# Side-chain replacements in a minibinder against an ArsR-type helix-turn-helix protein

The binder covers a largely helical surface of its target, an HTH arsR-type domain-containing protein. A helix near the target's N-terminus, the loop after it and the C-terminal helix together present leucines, alanines and tyrosines, bordered by charged side chains. The binder is an 87-residue miniprotein that meets this surface mainly with its first and third helices.

Target sequence: MDSNYMKYAEVSEILKVMAHPIRLCVIKGLLETGSCNVSHMQQCLNIPQSTLSQHLQKLKAAGIIKGMRNGVEINYKVCNELVIDLVNALFK

Starting binder sequence: SAELAIAALAFLDALRGGSEEEIREAASDFLDAIDRYFEEDEEADEEDEAARAVMFLMTKGMLRNNGVIESDEEFDEIVERYRRRRQ

Co-folded model of the target and the binder:
Amino acid sequence: MDSNYMKYAEVSEILKVMAHPIRLCVIKGLLETGSCNVSHMQQCLNIPQSTLSQHLQKLKAAGIIKGMRNGVEINYKVCNELVIDLVNALFK
Amino acid sequence: SAELAIAALAFLDALRGGSEEEIREAASDFLDAIDRYFEEDEEADEEDEAARAVMFLMTKGMLRNNGVIESDEEFDEIVERYRRRRQ
């Protein structure tokens, strides 16, 4: 119970961070492809790189995605079980 | 807050194995918790209002995609369920 209290506070923040159209699209896209670099996400979303970078940083800070450096690129993947469950319920 | 997190997890659990009424009740509790979470923010901004709206749309989508509701009116009834309790 007590250890779960801290987890519950994190869940509330995760839900708030997910609740944005661009961030939700990023999450769904990453789950569909498994991982993705910034250049491909930018092309799919058709938004400025600085805007995408801000959204990615928010997702990373909330523990929803993690980055993996591959040479000069960073690939992102979803790393949060609650987020995966929510997206699966939302999109089947 | 802990209340929002508990309600979210209960909603997901209900979707996996609950009866339709159990799912409706858990959804109503989750929506109630979303409203309470944002009502406590004295300096709500546009991002907070958008976040609330998206959470409501996500909940409606989950209910529709799992066959629990078929119309916006049915979703509105779930919203009204917790509002009546507040009175």

All structures here are models, and the effects on binding are computed estimates that no experiment has checked. Each trial makes one or more replacements in the binder and is compared with the reference, the best design up to that point.

## Contacts with the target's N-terminal helix and Asp85

Trial 1 changes phenylalanine 30 to tryptophan in the binder's second helix, where the phenylalanine only grazes target Leu15. The variant is inferior by the score. Trp30 does pack against Leu15, but binder Met55 loses its contact with target Lys16. The larger ring may disturb its neighbors, offsetting the contact it adds.

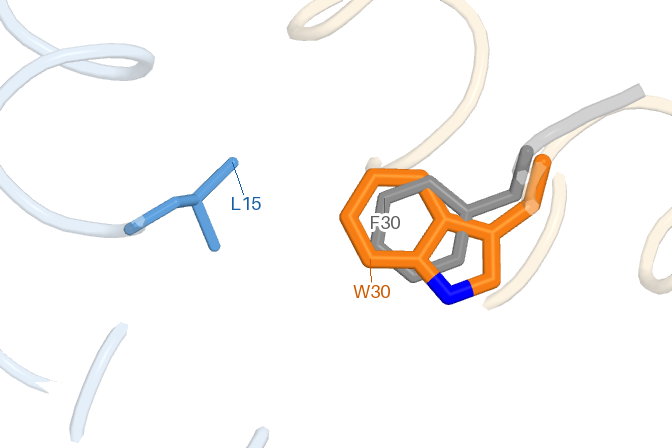
Phenylalanine 30 to tryptophan beside target Leu15, with the old side chain in gray, the new one in orange and target residues in blue. Dashes in these pictures mark polar contacts in a single prediction; the text counts only contacts that most of the models share.

Trial 2 combines alanine 5 to serine with asparagine 66 to threonine. Binder Ala5 rests on target Tyr8 and Val11, and binder Asn66 lightly touches target Ala89. The score is essentially unchanged, so the starting design remains the reference. Ser5 keeps the packing and adds hydrogen bonds to target Ser12 and the Tyr8 backbone, while Thr66 has no steady partner. New hydrogen bonds may gain little when they displace bonds to water.

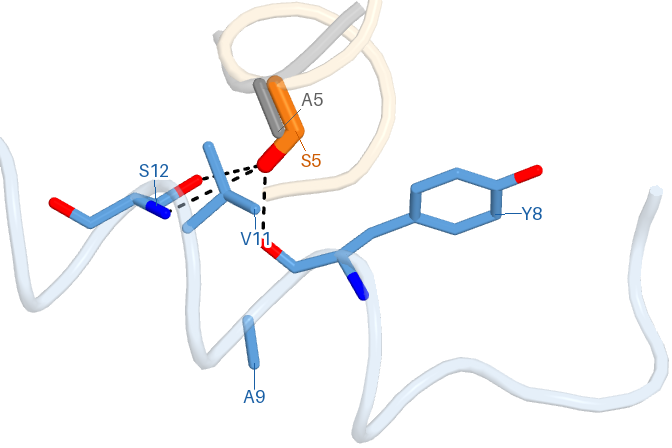
Alanine 5 to serine, with target Tyr8, Ala9, Val11 and Ser12.

In trial 3, the replacement is arginine 16 to tyrosine, at a first-helix position that forms a salt bridge with target Asp85. This design is expected to be a weaker binder. The model cannot place it reliably on the target, so its contacts are unknown. Loss of the charge pair is a plausible cause.

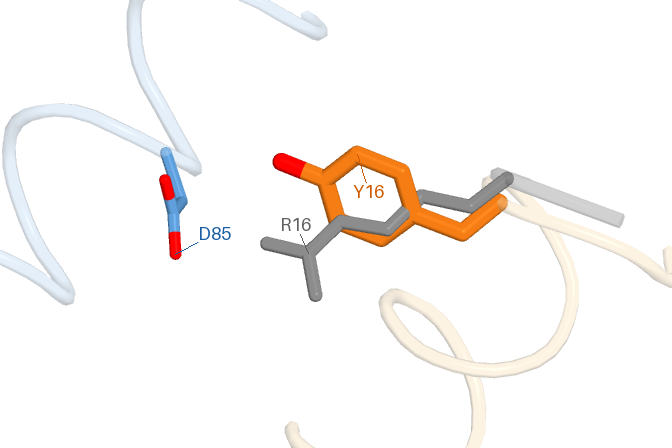
Arginine 16 to tyrosine, with target Asp85.

## The binder's third helix and N-terminus

Trial 4 changes methionine 62 to isoleucine in the third helix, where the methionine lies against target Leu86, Ala89 and Leu90. The variant is superior by the score and becomes the reference. Ile62 keeps only Ala89 and Leu90, but contacts appear elsewhere: binder Leu12 with target Asp85, binder Tyr37 with target Ser12, and binder Met58 with target Met18. A shorter, less flexible hydrophobic side chain may let the surrounding surfaces settle closer together.

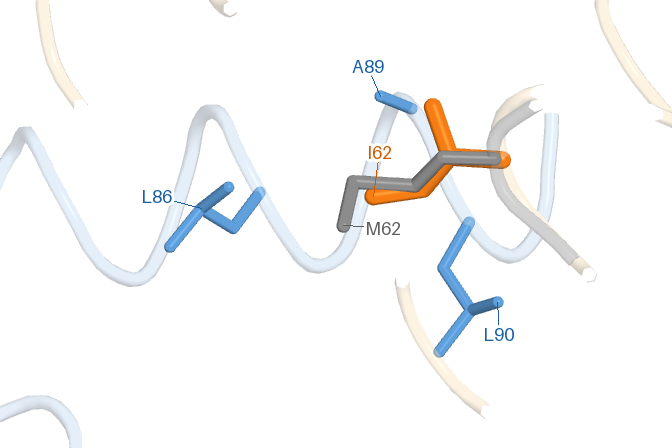
Methionine 62 to isoleucine, with target Leu86, Ala89 and Leu90.

Trial 5 pairs serine 1 to aspartate with methionine 55 to phenylalanine. Binder Ser1 makes a backbone hydrogen bond to target Ser12, and binder Met55 spans target Leu15, Lys16 and Ala19. A much weaker binder is expected, and no dependable binding arrangement emerges. A rigid ring may not fit where methionine can bend, although the new N-terminal charge could also be responsible.

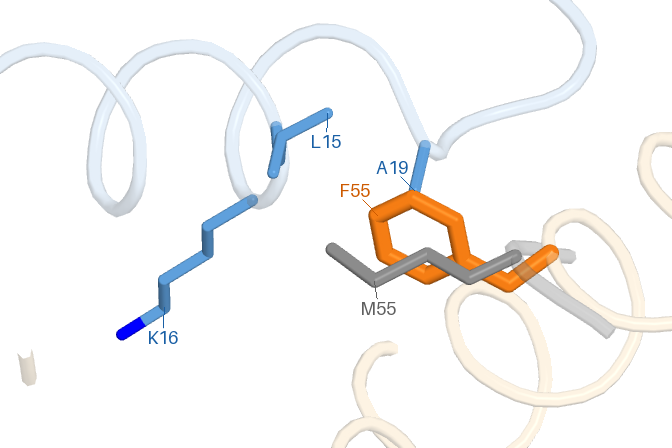
Methionine 55 to phenylalanine, with target Leu15, Lys16 and Ala19.

Trial 6 changes isoleucine 62 to lysine, at the binder's contact with target Ala89 and Leu90. By the score, the result is far inferior to the reference. Its position on the target is uncertain. The likely difficulty is that a charged amine is costly to bury against a nonpolar patch.

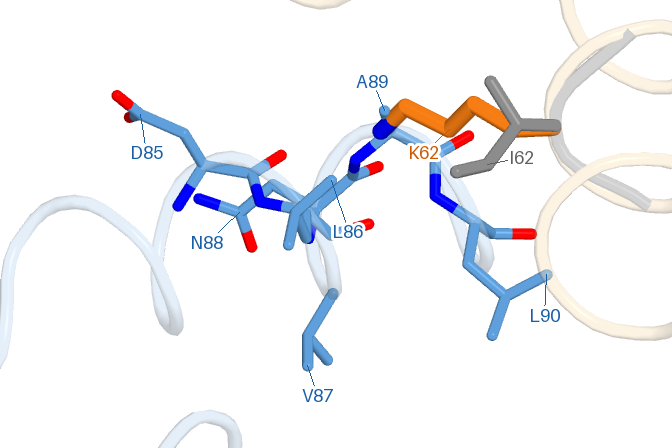
Isoleucine 62 to lysine, with the variant laid onto the earlier design's pose beside target Asp85 through Leu90.

Trial 7 makes two replacements, alanine 5 to glycine and alanine 51 to threonine. Binder Ala5 packs against target Tyr8 and Val11, whereas binder Ala51, in the third helix, just brushes target Lys16 and Ala19. The variant is expected to be a stronger binder, and both replacements are carried forward. Gly5 makes a backbone hydrogen bond to target Ser12, and Thr51 packs against Lys16. Among other shifts, binder Leu9 reaches target Tyr8, binder Met58 reaches target Ala19, and binder Tyr37 leaves target Ser12. Removing a methyl group may let the helices approach more closely, but neither replacement can be credited separately.

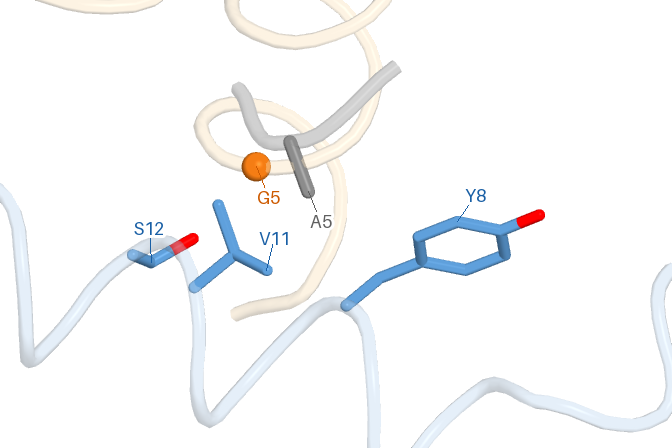
Alanine 5 to glycine, with target Tyr8, Val11 and Ser12.

Trial 8 joins leucine 4 to asparagine with methionine 58 to leucine. Binder Leu4 covers target Ser12 and Leu15, and binder Met58 reaches target Met18, Ala19 and Leu24. This combination is far inferior by the score and yields no trustworthy model of the complex. Asparagine puts a polar amide where a hydrophobic contact was, and leucine lacks methionine's reach. Either could account for the result.

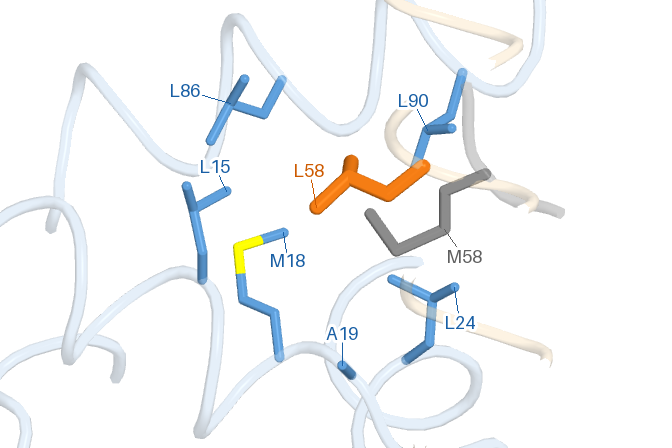
Methionine 58 to leucine, with target Leu15, Met18, Ala19, Leu24, Leu86 and Leu90.

## The target's leucine patch and the loop at Pro21

Trial 9 tests serine 1 to alanine together with leucine 12 to isoleucine. Binder Ser1 hydrogen-bonds to target Ser12 through the backbone, and binder Leu12 lies on target Leu82, Asp85 and Leu86. The design is expected to be a weaker binder. Ala1 preserves the hydrogen bond, and Ile12 keeps both leucines while losing Asp85. This small difference does not clearly explain the outcome or show which replacement causes it.

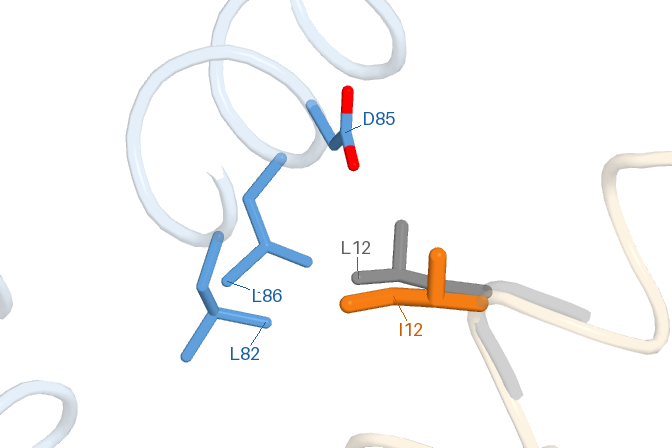
Leucine 12 to isoleucine, with target Leu82, Asp85 and Leu86.

In trial 10, the replacements are isoleucine 6 to threonine and valine 54 to isoleucine. Binder Ile6 leans on target Tyr8, and binder Val54 sits against target Ala19 and Pro21. The pair is far inferior by the score. Thr6 scarcely reaches Tyr8, while Ile54 adds a contact with target His20 and binder Met58 gains target Leu90. Poorer cover of the tyrosine or crowding at the loop might outweigh these additions, but the two cannot be separated.

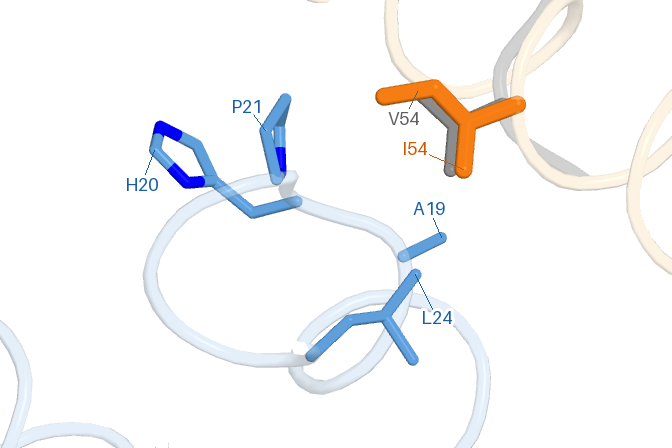
Valine 54 to isoleucine, with target Ala19, His20, Pro21 and Leu24.

Trial 11 changes alanine 8 to leucine in the first helix, where the alanine touches target Leu15. The variant is expected to be a stronger binder and becomes the new reference. Leu8 contacts both Leu15 and Leu86, probably filling a hydrophobic space between two target helices. Binder Leu9 gains target Val11 and binder Asn65 gains target Lys92. Some contacts also disappear, namely those of binder Leu12, Thr51 and Met58 with target Asp85, Lys16 and Met18, respectively.

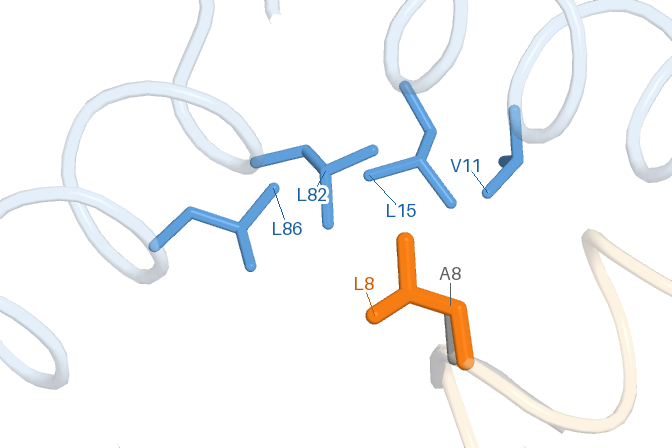
Alanine 8 to leucine, with target Val11, Leu15, Leu82 and Leu86.

Trial 12 changes alanine 50 to isoleucine, at a third-helix position with no consistent target contact. The score stays about level, and the replacement is not kept. Ile50 only skims target Ala19, His20 and Pro21. Small gains nearby, including a salt bridge from binder Glu47 to target Lys58, bring no net advantage. The added bulk probably remains mostly exposed at the rim.

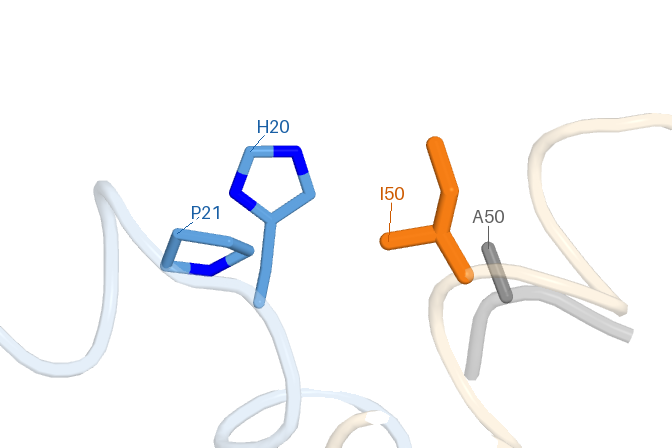
Alanine 50 to isoleucine, with target His20 and Pro21.

Trial 13 combines leucine 12 to arginine with valine 54 to threonine. Binder Leu12 now rests on target Leu86, and binder Val54 on target Ala19 and Pro21. Expected binding is about the same, and the reference stands. Arg12 trades Leu86 for packing on target Leu82 and a salt bridge with target Asp85, while Thr54 retains only Ala19. Both replacements may be harmless, or their effects may cancel.

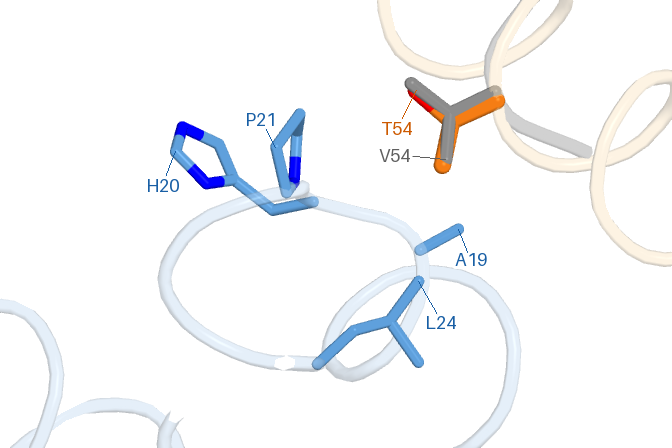
Valine 54 to threonine, with target Ala19, His20, Pro21 and Leu24.

## The target's C-terminal region

Trial 14 applies isoleucine 62 to lysine to the reference that now carries Gly5, Leu8 and Thr51. The isoleucine still packs against target Ala89 and Leu90. A much weaker binder is expected. Lys62 keeps Ala89 and forms a salt bridge with target Asp85, but gives up Leu90. Peripheral contacts appear, while binder Leu8, Leu12 and Met58 lose target Leu15, Leu86 and Ala19, respectively. The charge appears to find a partner at the expense of central hydrophobic packing.

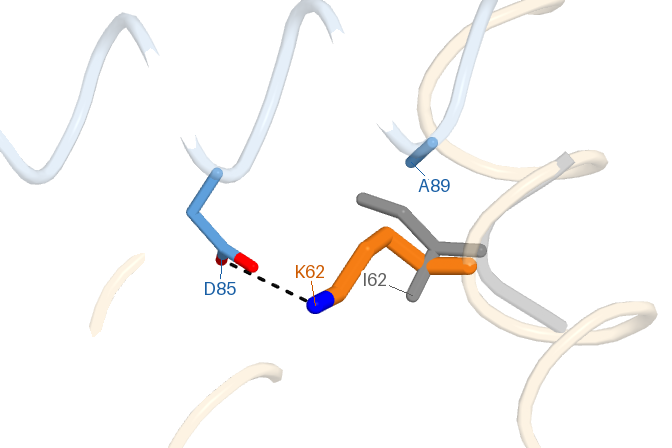
Isoleucine 62 to lysine, with the old binder laid onto the new pose beside target Asp85 and Ala89.

Trial 15 changes asparagine 65 to aspartate. This third-helix asparagine hydrogen-bonds to the backbone of target Ala89 and packs against target Leu90 and Lys92. Despite the nearly identical shape, the variant is far inferior by the score. Asp65 makes only slight contact with Leu90, and binder Asn66 also loses its hydrogen bond to the Ala89 backbone. The end of a helix exposes carbonyl oxygens, to which an amide can donate a hydrogen bond and which probably repel a carboxylate.

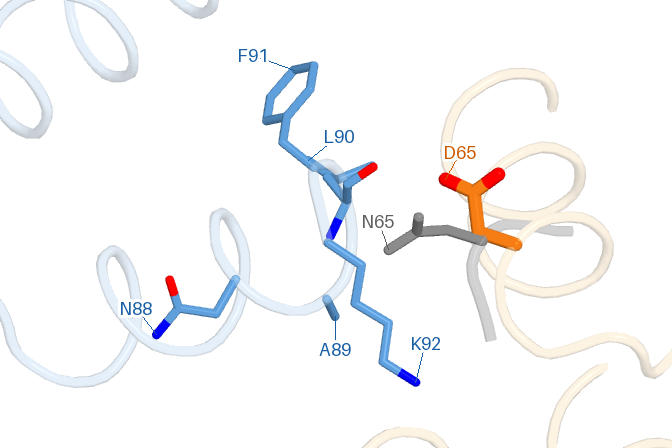
Asparagine 65 to aspartate, with target Asn88 through Lys92.

Trial 16 tests leucine 12 to arginine alone, at the binder's contact with target Leu86. It is comparable to the reference by the score and is not adopted. Arg12 again packs against target Leu82 and pairs with target Asp85, and binder Leu9 also picks up Leu82. Here the salt bridge seems to compensate for the lost packing, perhaps because arginine can reach Asp85 from this position without disrupting the center of the interface.

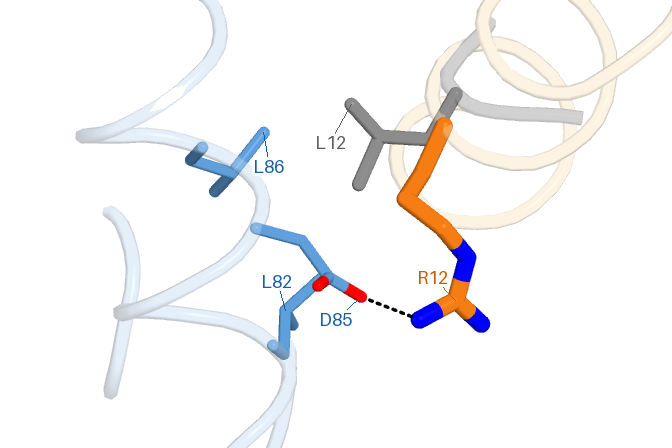
Leucine 12 to arginine, with target Leu82, Asp85 and Leu86.

## The edges at target Tyr8 and Pro21

Trial 17 pairs isoleucine 6 to lysine with valine 54 to threonine. The original binder residues touch target Tyr8, and target Ala19 and Pro21, respectively. No appreciable change in binding is expected, so neither replacement is retained. Lys6 still packs against Tyr8, Thr54 keeps only Ala19, and binder Glu47 gains a salt bridge with target Lys58. Both sites may be exposed enough to accept a polar group.

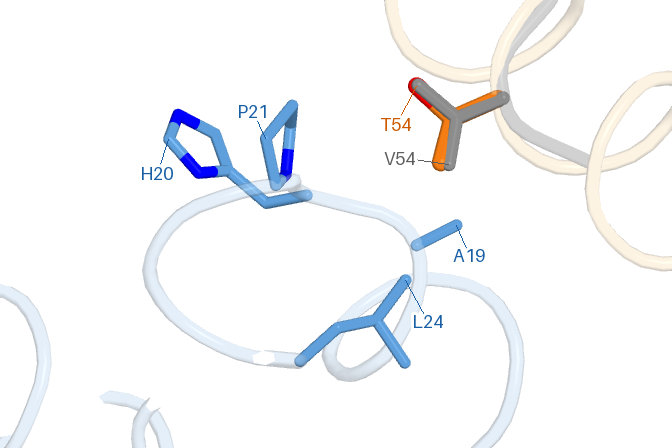
Valine 54 to threonine in the variant that also carries Lys6, with target Ala19, His20, Pro21 and Leu24.

Trial 18 isolates valine 54 to threonine, where the binder meets target Ala19 and Pro21. The score hardly differs, leaving the reference in place. Thr54 holds Ala19 and releases Pro21, which suggests that the proline contact contributes little. Threonine's close match to valine in size and branching may be sufficient.

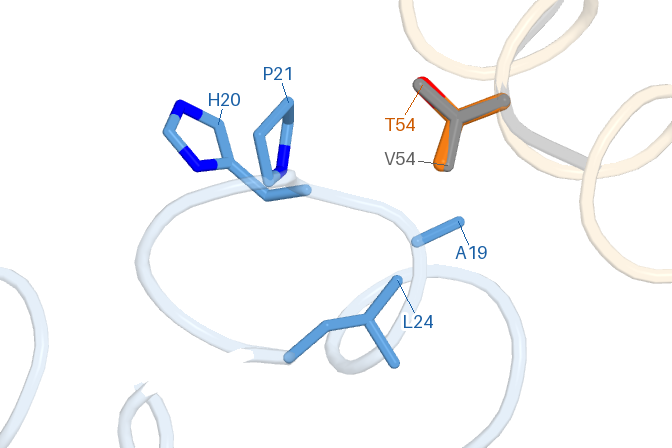
Valine 54 to threonine alone, with target Ala19, His20, Pro21 and Leu24.

Trial 19 isolates isoleucine 6 to lysine, at the binder's contact with target Tyr8. The variant is expected to bind about as well as the reference and does not displace it. Lys6 maintains the contact, probably by laying its hydrocarbon stem against the ring while its amine stays in water.

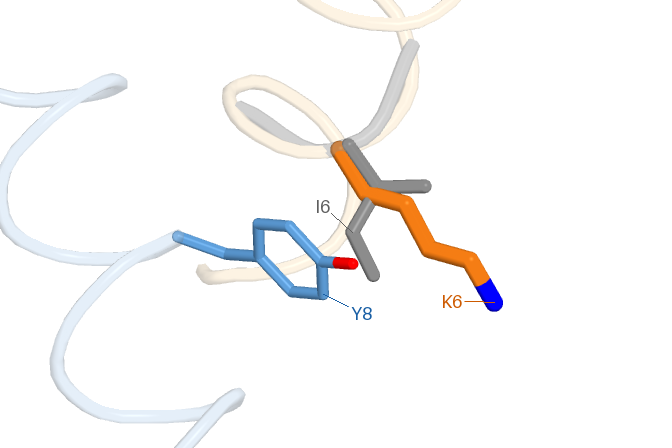
Isoleucine 6 to lysine, with target Tyr8.

## The complete interface

The best design is the one from trial 11. It carries methionine 62 to isoleucine, alanine 5 to glycine, alanine 51 to threonine and alanine 8 to leucine. It is far superior to the starting design by the score, and its interface is predicted with confidence.

Final binder sequence: SAELGIALLAFLDALRGGSEEEIREAASDFLDAIDRYFEEDEEADEEDEATRAVMFLMTKGILRNNGVIESDEEFDEIVERYRRRRQ

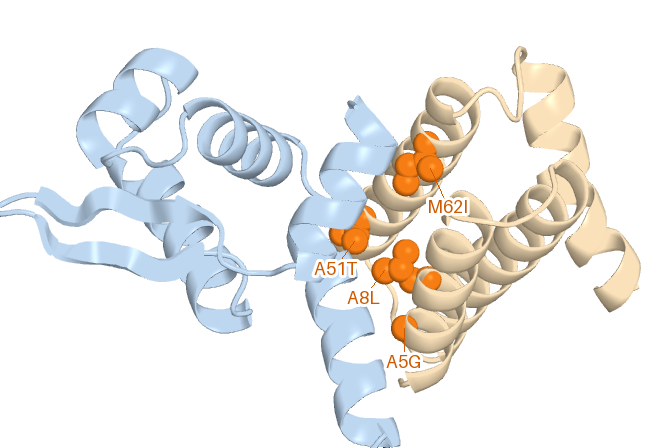
The whole final complex, with the target in pale blue, the binder in pale orange and the side chains that differ from the start as orange spheres.

The predictions favor a binder that covers the hydrophobic surface shared by the target's N-terminal and C-terminal helices. Single replacements support leucine at binder position 8, bridging target Leu15 and Leu86, and isoleucine at binder position 62, against target Ala89 and Leu90. Binder Leu4, Met55 and Met58 extend this cover over target Leu15, Ala19 and Leu24 and are best retained, though each was replaced only in combination. Binder Gly5, close against target Ser12, is favored as a pair with Thr51.

Among polar contacts, the predictions favor a hydrogen-bond donor at binder position 65, where asparagine meets the backbone of target Ala89. They also favor arginine over tyrosine at binder position 16, although its early salt bridge is not among the best design's contacts. The edges are more permissive, accepting lysine at binder position 6, arginine at 12, isoleucine at 50 and threonine at 54 without predicted gain.

The clearest things to avoid, according to the models, are a positive charge at binder position 62, a negative charge at 65 and a larger ring at 30. Throughout, preserving the central hydrophobic fit appears to matter more than adding contacts around it.